# Side-chain swaps in a nanobody against NADH-quinone oxidoreductase subunit E

The target was NADH-quinone oxidoreductase subunit E from Alphaproteobacteria.

Target sequence: MDAPEGEPDDLKLIKGVGPKLEQTLNALGVWHYAQIASWSEAEVAWVDANLKGFRGRVSRDGWVEQARKLAAGEETEFSKRASKTGMYDK

Starting nanobody (VHH), numbered sequentially along the chain: QVQLQESGGGLVQAGDSLRLSCAASGRTSSVNVMGWFRQAPGKEREFVAGILLILRKTHYADFVKGRFTISRDNVKNTVYLQMNSLKPEDTAVYYCAAKVDPFDMDDESLYDYWGQGTQVTVSS

This is the structural model for those sequences.
């Protein structure tokens, strides 16, 4: 699979993305918040339908909006909490 | 249900470029990945490049080393393989392939549909 452009982002800072979903997104070529932030409605619908075991998560948890904030260097309420606790640290 | 038609093969000299095209027709709405494989005489067929159509995520075999680029048309179900800096060892029949499953682009066994192949011959 293709590698990230530079350092990969920690996609787990998006509420609803755990370690397994992050691995799945990486396997689809998604490494950076900016990629998610740029998804069209068609791309959102496709990802929602094709995350086996996690269908509908993009829309349910508002990934695009969270990714826009994180790509801009902003924190979200979830990303502050997840960073403090190390909730998804591997 | 899905028909794949390659074009653009031929005889060229080392260092030349070629562009292969693969047009998909039929019931293409479920096709998520299109890819290129090649088979040289006396060798097993091997993965060259693949693309996840909706997200445009590309994947290349290690031997490509930046010489080949896979891309897709913005509107139609056509993919291209731009092959630059061709070498005699690139001589092979090149096959277009397509699959429903969006993962594991380099696993030949997971591809559901195959084209007839187009010959690429690179002379020294």
């Amino acid at each position: 699979m293709d590698a990230p452009e530079g350092e990969p982002d920690d996609l787990k800072l998006i509420k609803g993305v755990g370690p397994k979903l992050e691995q799945t997104l990486n396997a689809l070529g998604v490494w950076h918040y900016a990629q998610i932030a740029s998804w069209s409605e068609a791309e959102v619908a496709w990802v929602d339908a094709n995350l086996k075991g996690f269908r509908g998560r993009v829309s349910r948890d508002g990934w695009v909006e969270q990714a826009r904030k994180l790509a801009a260097g902003e924190e979200t309420e979830f990303s502050k909490r997840a960073s403090k606790t190390g909730m998804y640290d591997k | 249900q899905v028909q794949l038609q390659e074009s653009g093969g031929g005889l060229v000299q080392a260092g030349d470029s070629l562009r292969l095209s693969c047009a998909a027709s039929g019931r293409t709405s479920s096709v998520n990945v299109m890819g290129w494989f090649r088979q040289a005489p006396g060798k097993e067929r091997e993965f060259v490049a693949g693309i996840l159509l909706i997200l445009r995520k590309t994947h290349y075999a290690d031997f490509v080393k930046g010489r080949f680029t896979i891309s897709r048309d913005n509107v139609k179900n056509t993919v291209y393989l731009q092959m630059n800096s061709l070498k005699p060892e690139d001589t092979a029949v090149y096959y277009c392939a397509a699959k429903v499953d969006p993962f594991d682009m380099d696993d030949e066994s997971l591809y559901d549909y195959w084209g007839q192949g187009t010959q690429v011959t690179v002379s020294s």

All structures and outcomes here were computed by a structure prediction model rather than measured, and real binding may differ.

## Mutant 1: Leu52→Phe and Leu55→Ile

Leu52→Phe and Leu55→Ile, both in the binder's CDR2, were strongly disfavored by the calculation. In the starting design, Leu52 had rested against target Leu28 and Trp46, and Leu55 against target Trp39 and Glu43. The mutant could not be placed reliably on the target, leaving no new contacts to examine.

Both swaps preserved hydrophobicity, which suggested a problem of shape: phenylalanine is bulkier than leucine, and isoleucine branches closer to the backbone. Either could have been responsible. The starting design remained the parent, the best design so far and the basis for further swaps.

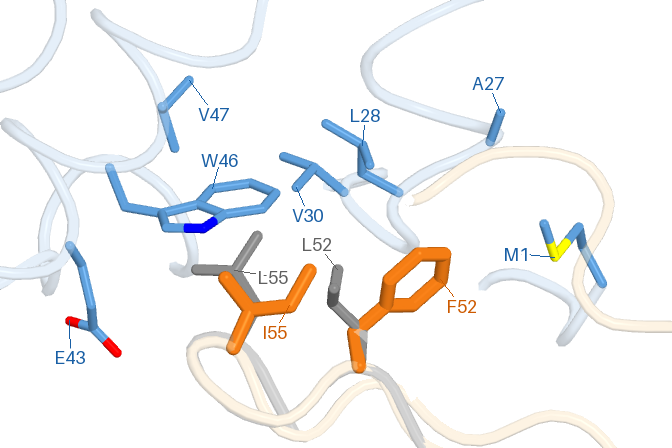
Leu52→Phe and Leu55→Ile overlaid on the parent's pose near target Leu28, Glu43 and Trp46, with old side chains in gray, new ones in orange and target residues in blue. These views use one predicted model apiece and draw its polar contacts as dashes; the text follows the consensus of the predictions, so the two can differ.

## Mutant 2: Leu52→Ile and Ile54→Val

Predicted affinity increased with the CDR2 swaps Leu52→Ile and Ile54→Val. Each new residue kept its predecessor's partners on the target's helices, Ile52 lying against Leu28 and Trp46, and Val54 against Glu43 and Trp46. The additions came elsewhere, as binder Leu55 reached target Trp46 and Pro102 in CDR3 met target Asn50.

Moving a branch at position 52 and trimming a carbon at position 54 may have let the loops settle more closely around the target's tryptophan, although this mutant did not separate the two effects. Both swaps were carried forward into the new parent.

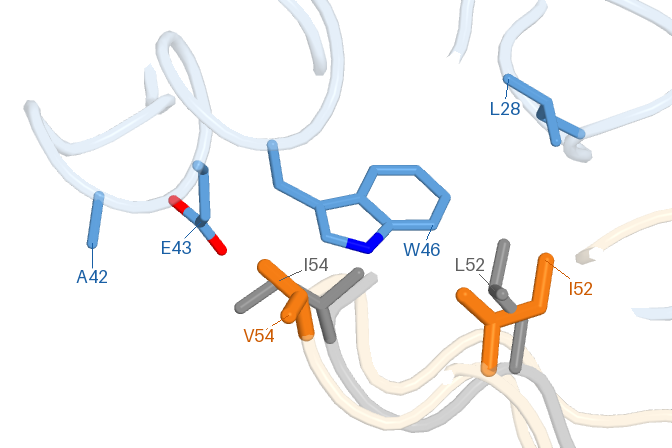
Leu52→Ile and Ile54→Val beside target Leu28, Ala42, Glu43 and Trp46.

## Mutant 3: Leu55→Glu

Leu55→Glu in CDR2 was predicted to be highly deleterious. The parent's leucine had leaned on target Glu43 and Trp46, whereas the glutamate mutant had no dependable binding arrangement.

The swap replaced a nonpolar side chain with a carboxylate next to an acidic target residue. Charge repulsion, the cost of pulling a charge out of water and lost hydrophobic contact were all plausible causes. The parent kept Leu55.

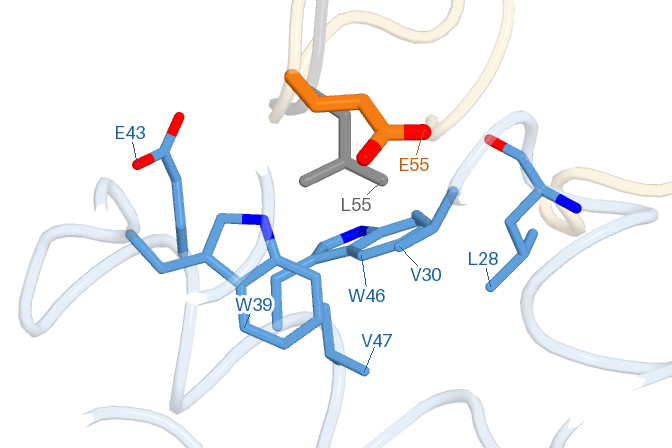
Leu55→Glu superimposed on the parent's pose, with target Trp39, Glu43, Trp46 and Val47.

## Mutant 4: Val54→Phe and His59→Tyr

When Val54→Phe and His59→Tyr were combined in CDR2, the modelled interface deteriorated sharply. Val54 had sat against target Glu43 and Trp46, and His59 had formed a hydrogen bond with target Asp2. With the larger side chains, the position of the nanobody became uncertain.

A phenyl ring might have crowded the target helix, and tyrosine might have been unable to reproduce histidine's hydrogen-bond geometry. The loss could not be assigned to either swap, and neither was kept.

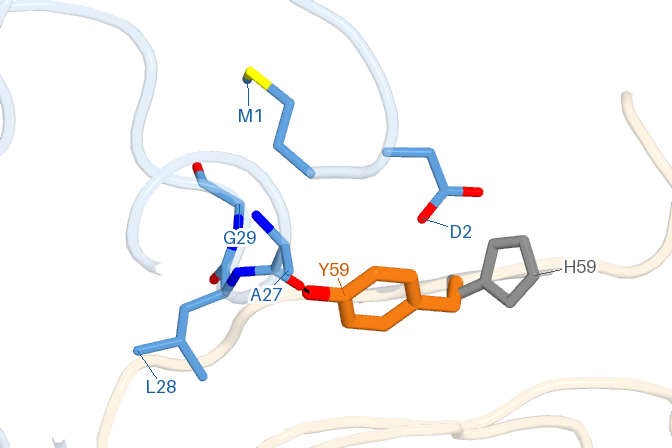
His59→Tyr with target Met1, Asp2, Ala27, Leu28 and Gly29.

## Mutant 5: His59→Val

The CDR2 swap His59→Val decreased predicted affinity. Histidine's hydrogen bond to target Asp2 disappeared, and valine only grazed that residue. Binder Leu55 picked up a contact with target Val47, but this did not make up the difference.

A short, nonpolar side chain probably had too little reach and nothing to offer the aspartate's carboxylate. The parent was unchanged.

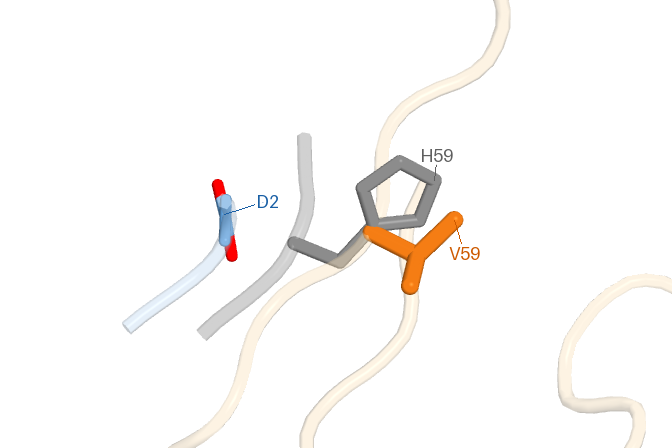
His59→Val next to target Asp2.

## Mutant 6: Val54→Ala and Asp101→Leu

The calculation heavily disfavored the pairing of Val54→Ala in CDR2 with Asp101→Leu in CDR3. In the parent, Val54 had contacted target Glu43 and Trp46, while Asp101 had only brushed target Lys52. No trustworthy complex emerged for the mutant.

Alanine offered less surface to the target helix, and leucine removed a negative charge near the target's lysine. Either change, or both together, could have accounted for the result. Both swaps were dropped.

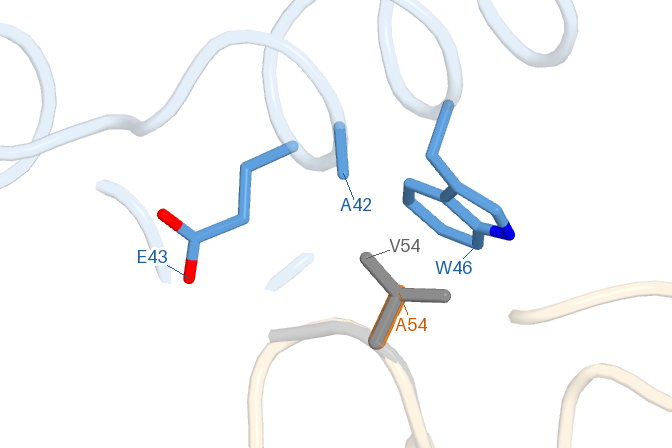
Val54→Ala placed on the parent's pose beside target Ala42, Glu43 and Trp46.

## Mutant 7: Leu55→Ile and His59→Asn

Together, Leu55→Ile and His59→Asn in CDR2 caused a large decrease in predicted affinity. Leu55 had lain against target Glu43 and Trp46, and His59 had been hydrogen-bonded to target Asp2. The mutant's placement was too doubtful to show what replaced these contacts.

Leu55→Ile had also been present in mutant 1, raising the suspicion that branching near the backbone suited this position poorly. It had a companion swap each time, however, and the shorter reach of asparagine could also have mattered here. The parent stayed as it was.

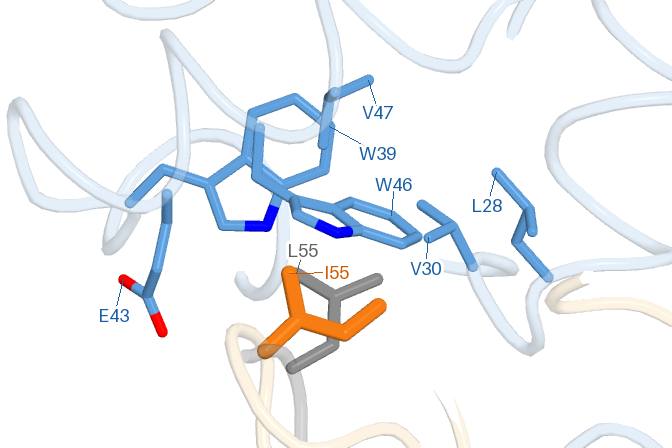
Leu55→Ile among target Leu28, Val30, Trp39, Glu43, Trp46 and Val47.

## Mutant 8: Lys57→Arg

Lys57→Arg in CDR2 was predicted to be beneficial. Lysine had touched only target Gly29. Arginine lay against target Asp2, Leu28 and Gly29, formed a salt bridge with Asp2 and donated a hydrogen bond to the Gly29 backbone. Nearby, the backbone of binder Thr58 gained hydrogen bonds to target Asp2 while binder His59 lost its own, and binder Leu55 reached target Val47.

Since both side chains are positive, the gain probably came from arginine's longer reach and broad guanidinium group, which can engage several partners at once. This mutant became the parent.

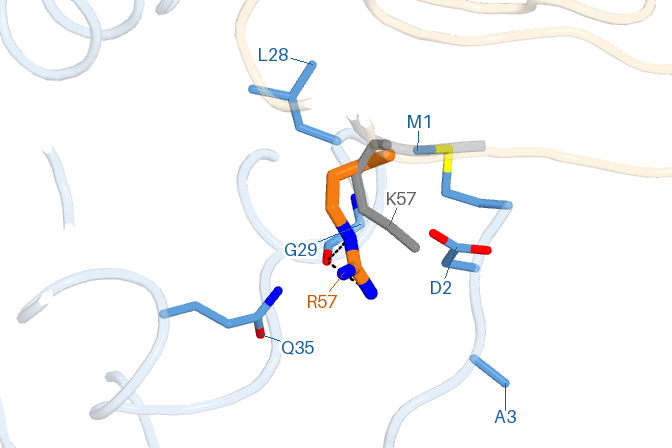
Lys57→Arg near target Asp2, Leu28, Gly29 and Gln35.

## Mutant 9: Arg57→Tyr and Phe103→Tyr

With Arg57→Tyr in CDR2 and Phe103→Tyr in CDR3, the modelled interface improved. Tyr57 gave up arginine's salt bridge to target Asp2 and instead lay along target Gly29, Val30 and Gln35, with a hydrogen bond to Trp39. Tyr103 kept phenylalanine's contacts with target Thr24, Ala27 and Leu28, added one with Lys52, and hydrogen-bonded to the backbone of Asn50 and Lys52.

Some contacts at the start of the target chain were lost: a hydrogen bond from the binder's Thr58 backbone to Asp2, another from binder His59 to the Met1 backbone, and the contact of binder Met105 with Met1. Rings that combined surface coverage with a hydrogen-bonding hydroxyl apparently outweighed these losses, though neither tyrosine could be credited alone. Both passed into the new parent.

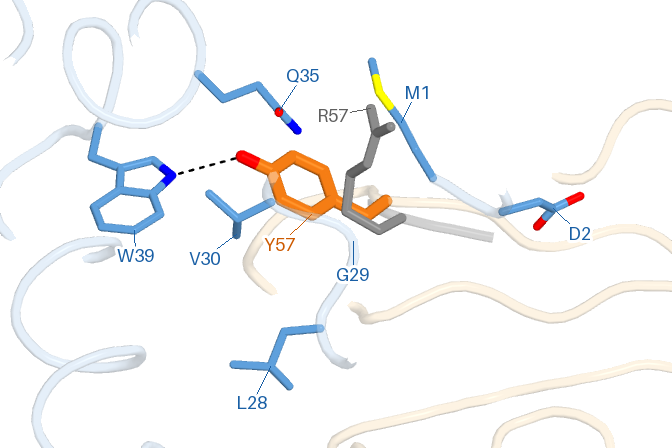
Arg57→Tyr with target Asp2, Gly29, Val30, Gln35 and Trp39.

## Mutant 10: Tyr57→Phe

Predicted affinity decreased after Tyr57→Phe in CDR2. Without the hydroxyl, the hydrogen bond to target Trp39 was gone. The ring also left target Val30 and Gln35, keeping Gly29 and meeting Asp2 and Leu28.

This single swap suggested that an aromatic ring alone was not enough, and that the hydroxyl helped anchor it toward the target's Trp39. Tyr57 was retained.

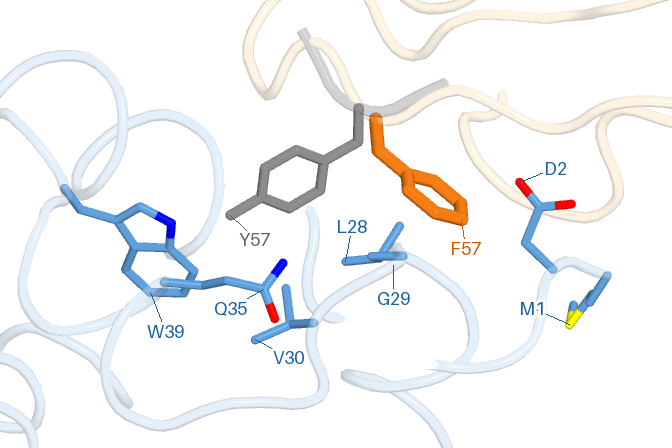
Tyr57→Phe alongside target Asp2, Leu28, Gly29, Val30, Gln35 and Trp39.

## Mutant 11: Ile52→Leu and Asp101→Glu

Ile52→Leu in CDR2, combined with Asp101→Glu in CDR3, was disfavored by the calculation. Leu52 held on to target Trp46 but lost isoleucine's contact with target Leu28, and binder Pro102 parted from target Asn50. Glu101 formed a salt bridge with target Lys52, just as Asp101 did in this parent.

The contacts pointed toward position 52, although a cost from the longer, more flexible glutamate could not be excluded. Neither swap was carried forward.

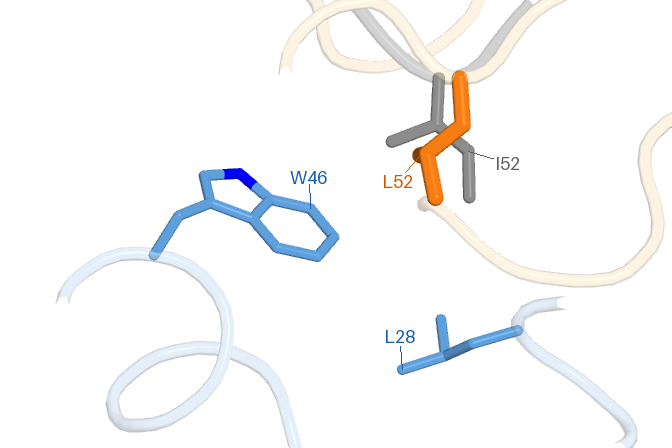
Ile52→Leu beside target Leu28 and Trp46.

## Mutant 12: Asn32→Tyr

The CDR1 swap Asn32→Tyr was predicted to be deleterious. Asparagine had both touched target Trp46 and hydrogen-bonded to it. Tyrosine still touched Trp46 and extended to target Asn50, but the hydrogen bond was lost.

A small, well-placed polar group seemed to be worth more here than added aromatic surface. The parent kept Asn32.

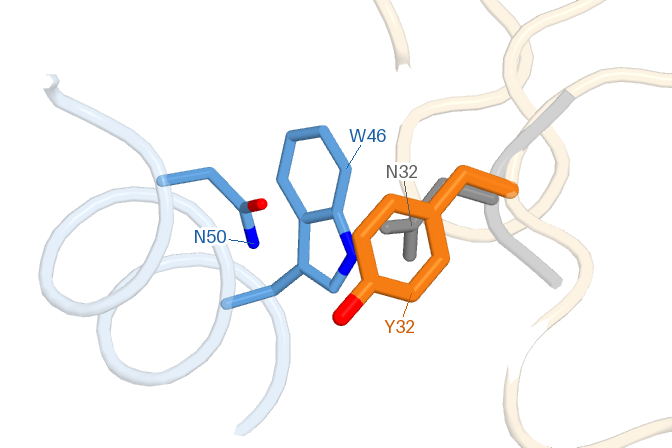
Asn32→Tyr with target Trp46 and Asn50.

## Mutant 13: Ile52→Leu

The modelled interface deteriorated when Ile52→Leu was made alone in CDR2. As in mutant 11, leucine kept target Trp46 but lost Leu28, and binder Pro102 no longer met target Asn50. Binder Val54 also lost its contact with target Glu43.

The two side chains are isomers, so the preference for isoleucine probably reflected where the branch sat and how it positioned neighboring residues. The result also implied that this swap could have sufficed to explain mutant 11. Ile52 stayed in the parent.

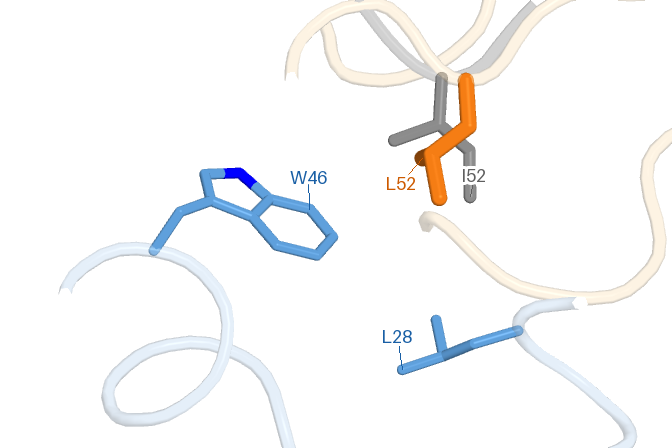
Ile52→Leu shown with target Leu28 and Trp46.

## Mutant 14: Tyr57→Glu and Tyr103→Ser

Tyr57→Glu in CDR2 and Tyr103→Ser in CDR3 together decreased predicted affinity steeply. Glu57 still touched target Gly29 and found hydrogen bonds to target Gln35 and the Met1 backbone, but it lost tyrosine's contact with Val30 and its bond to Trp39. Ser103 made no consistent contact with the target, leaving the patch around Thr24, Ala27 and Leu28 without its ring. Binder Pro102 also came away from target Leu28.

New polar contacts apparently could not replace the aromatic side chains, and serine was probably too short to put its hydroxyl where tyrosine's had been. The share of each swap was unresolved, and both were discarded.

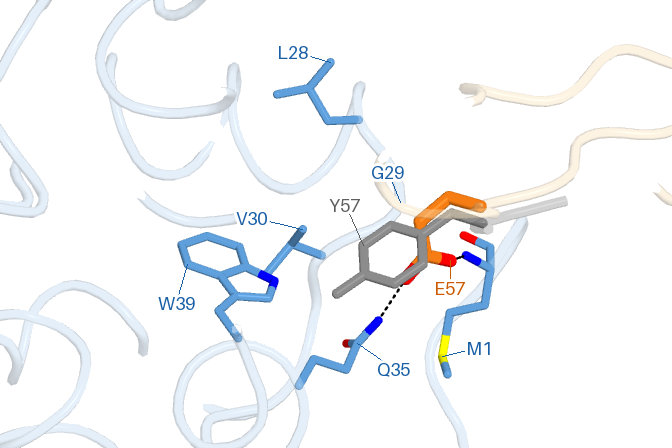
Tyr57→Glu near target Met1, Gly29, Val30, Gln35 and Trp39.

## Mutant 15: His59→Arg

His59→Arg in CDR2 was predicted to be roughly neutral. In this parent, histidine rested against target Asp2 without a hydrogen bond, and arginine did the same. No salt bridge formed despite the opposite charges.

Arginine seemed to preserve a contact that valine had nearly lost in an earlier parent, while adding nothing further. The parent kept His59.

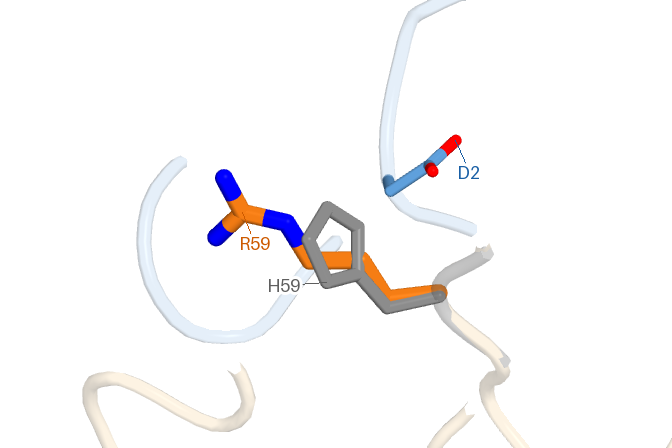
His59→Arg beside target Asp2.

## Mutant 16: Ile52→Leu and Leu55→Ser

The CDR2 pair Ile52→Leu and Leu55→Ser was strongly disfavored by the calculation. Ile52 had bridged target Leu28 and Trp46, and Leu55 had nestled among target Trp39, Glu43, Trp46 and Val47. The model found no convincing way to seat the mutant.

Ile52→Leu alone had been less damaging in the same parent, so the additional loss implicated Ser55, at least in this combination. A small polar residue probably left that largely hydrophobic site unfilled. Neither swap was adopted.

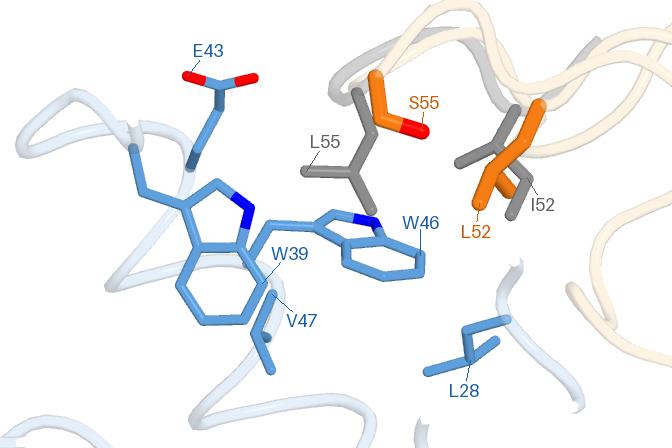
Ile52→Leu and Leu55→Ser overlaid on the parent's pose, with target Leu28, Trp39, Glu43, Trp46 and Val47.

## Final design: Leu52→Ile, Ile54→Val, Lys57→Tyr and Phe103→Tyr

Mutant 9 was the best design overall. The calculation favored it by a wide margin over the starting nanobody, and its interface was predicted with confidence.

Final sequence: QVQLQESGGGLVQAGDSLRLSCAASGRTSSVNVMGWFRQAPGKEREFVAGIILVLRYTHYADFVKGRFTISRDNVKNTVYLQMNSLKPEDTAVYYCAAKVDPYDMDDESLYDYWGQGTQVTVSS

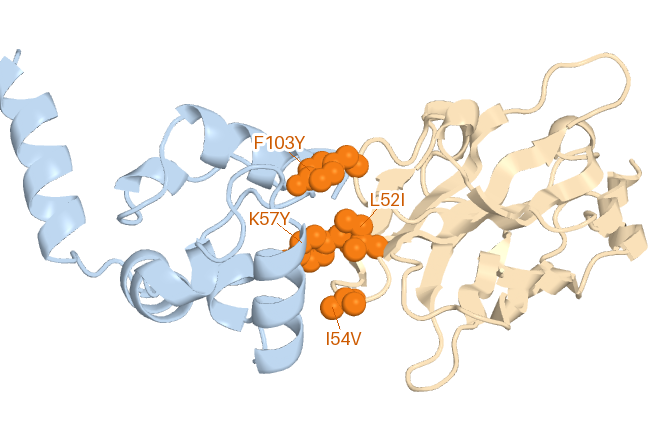
The whole final complex, with the target in pale blue, the binder in pale orange and the side chains that differ from the start as orange spheres.

## What the predictions favored against this target

The modelled interface centered on target Leu28 and Trp46, and the predictions favored closely fitted aliphatic side chains around them. In the binder, isoleucine was preferred to leucine at 52, and leucine suited 55. Valine served at 54, although that position was never varied alone. Binder Pro102 added nonpolar contact, and Asn32 supplied a hydrogen bond to target Trp46.

Around this core, the calculation favored side chains that both covered surface and formed hydrogen bonds. Binder Tyr57 reached target Trp39, and Tyr103 linked the target's Thr24, Ala27 and Leu28 to its backbone at Asn50 and Lys52. The value of the hydroxyl was isolated only at 57. An acidic residue at binder position 101 paired with target Lys52. Target Asp2 was held by the backbone of binder Thr58 and Tyr60, with histidine or arginine serving about equally at 59.

The single swaps to avoid, by these predictions, were glutamate at 55, leucine at 52, phenylalanine at 57, valine at 59 and tyrosine at 32. Combinations that put isoleucine or serine at 55, put phenylalanine or alanine at 54, or removed the tyrosines at both 57 and 103 were strongly disfavored, though the accompanying swaps left individual blame less certain.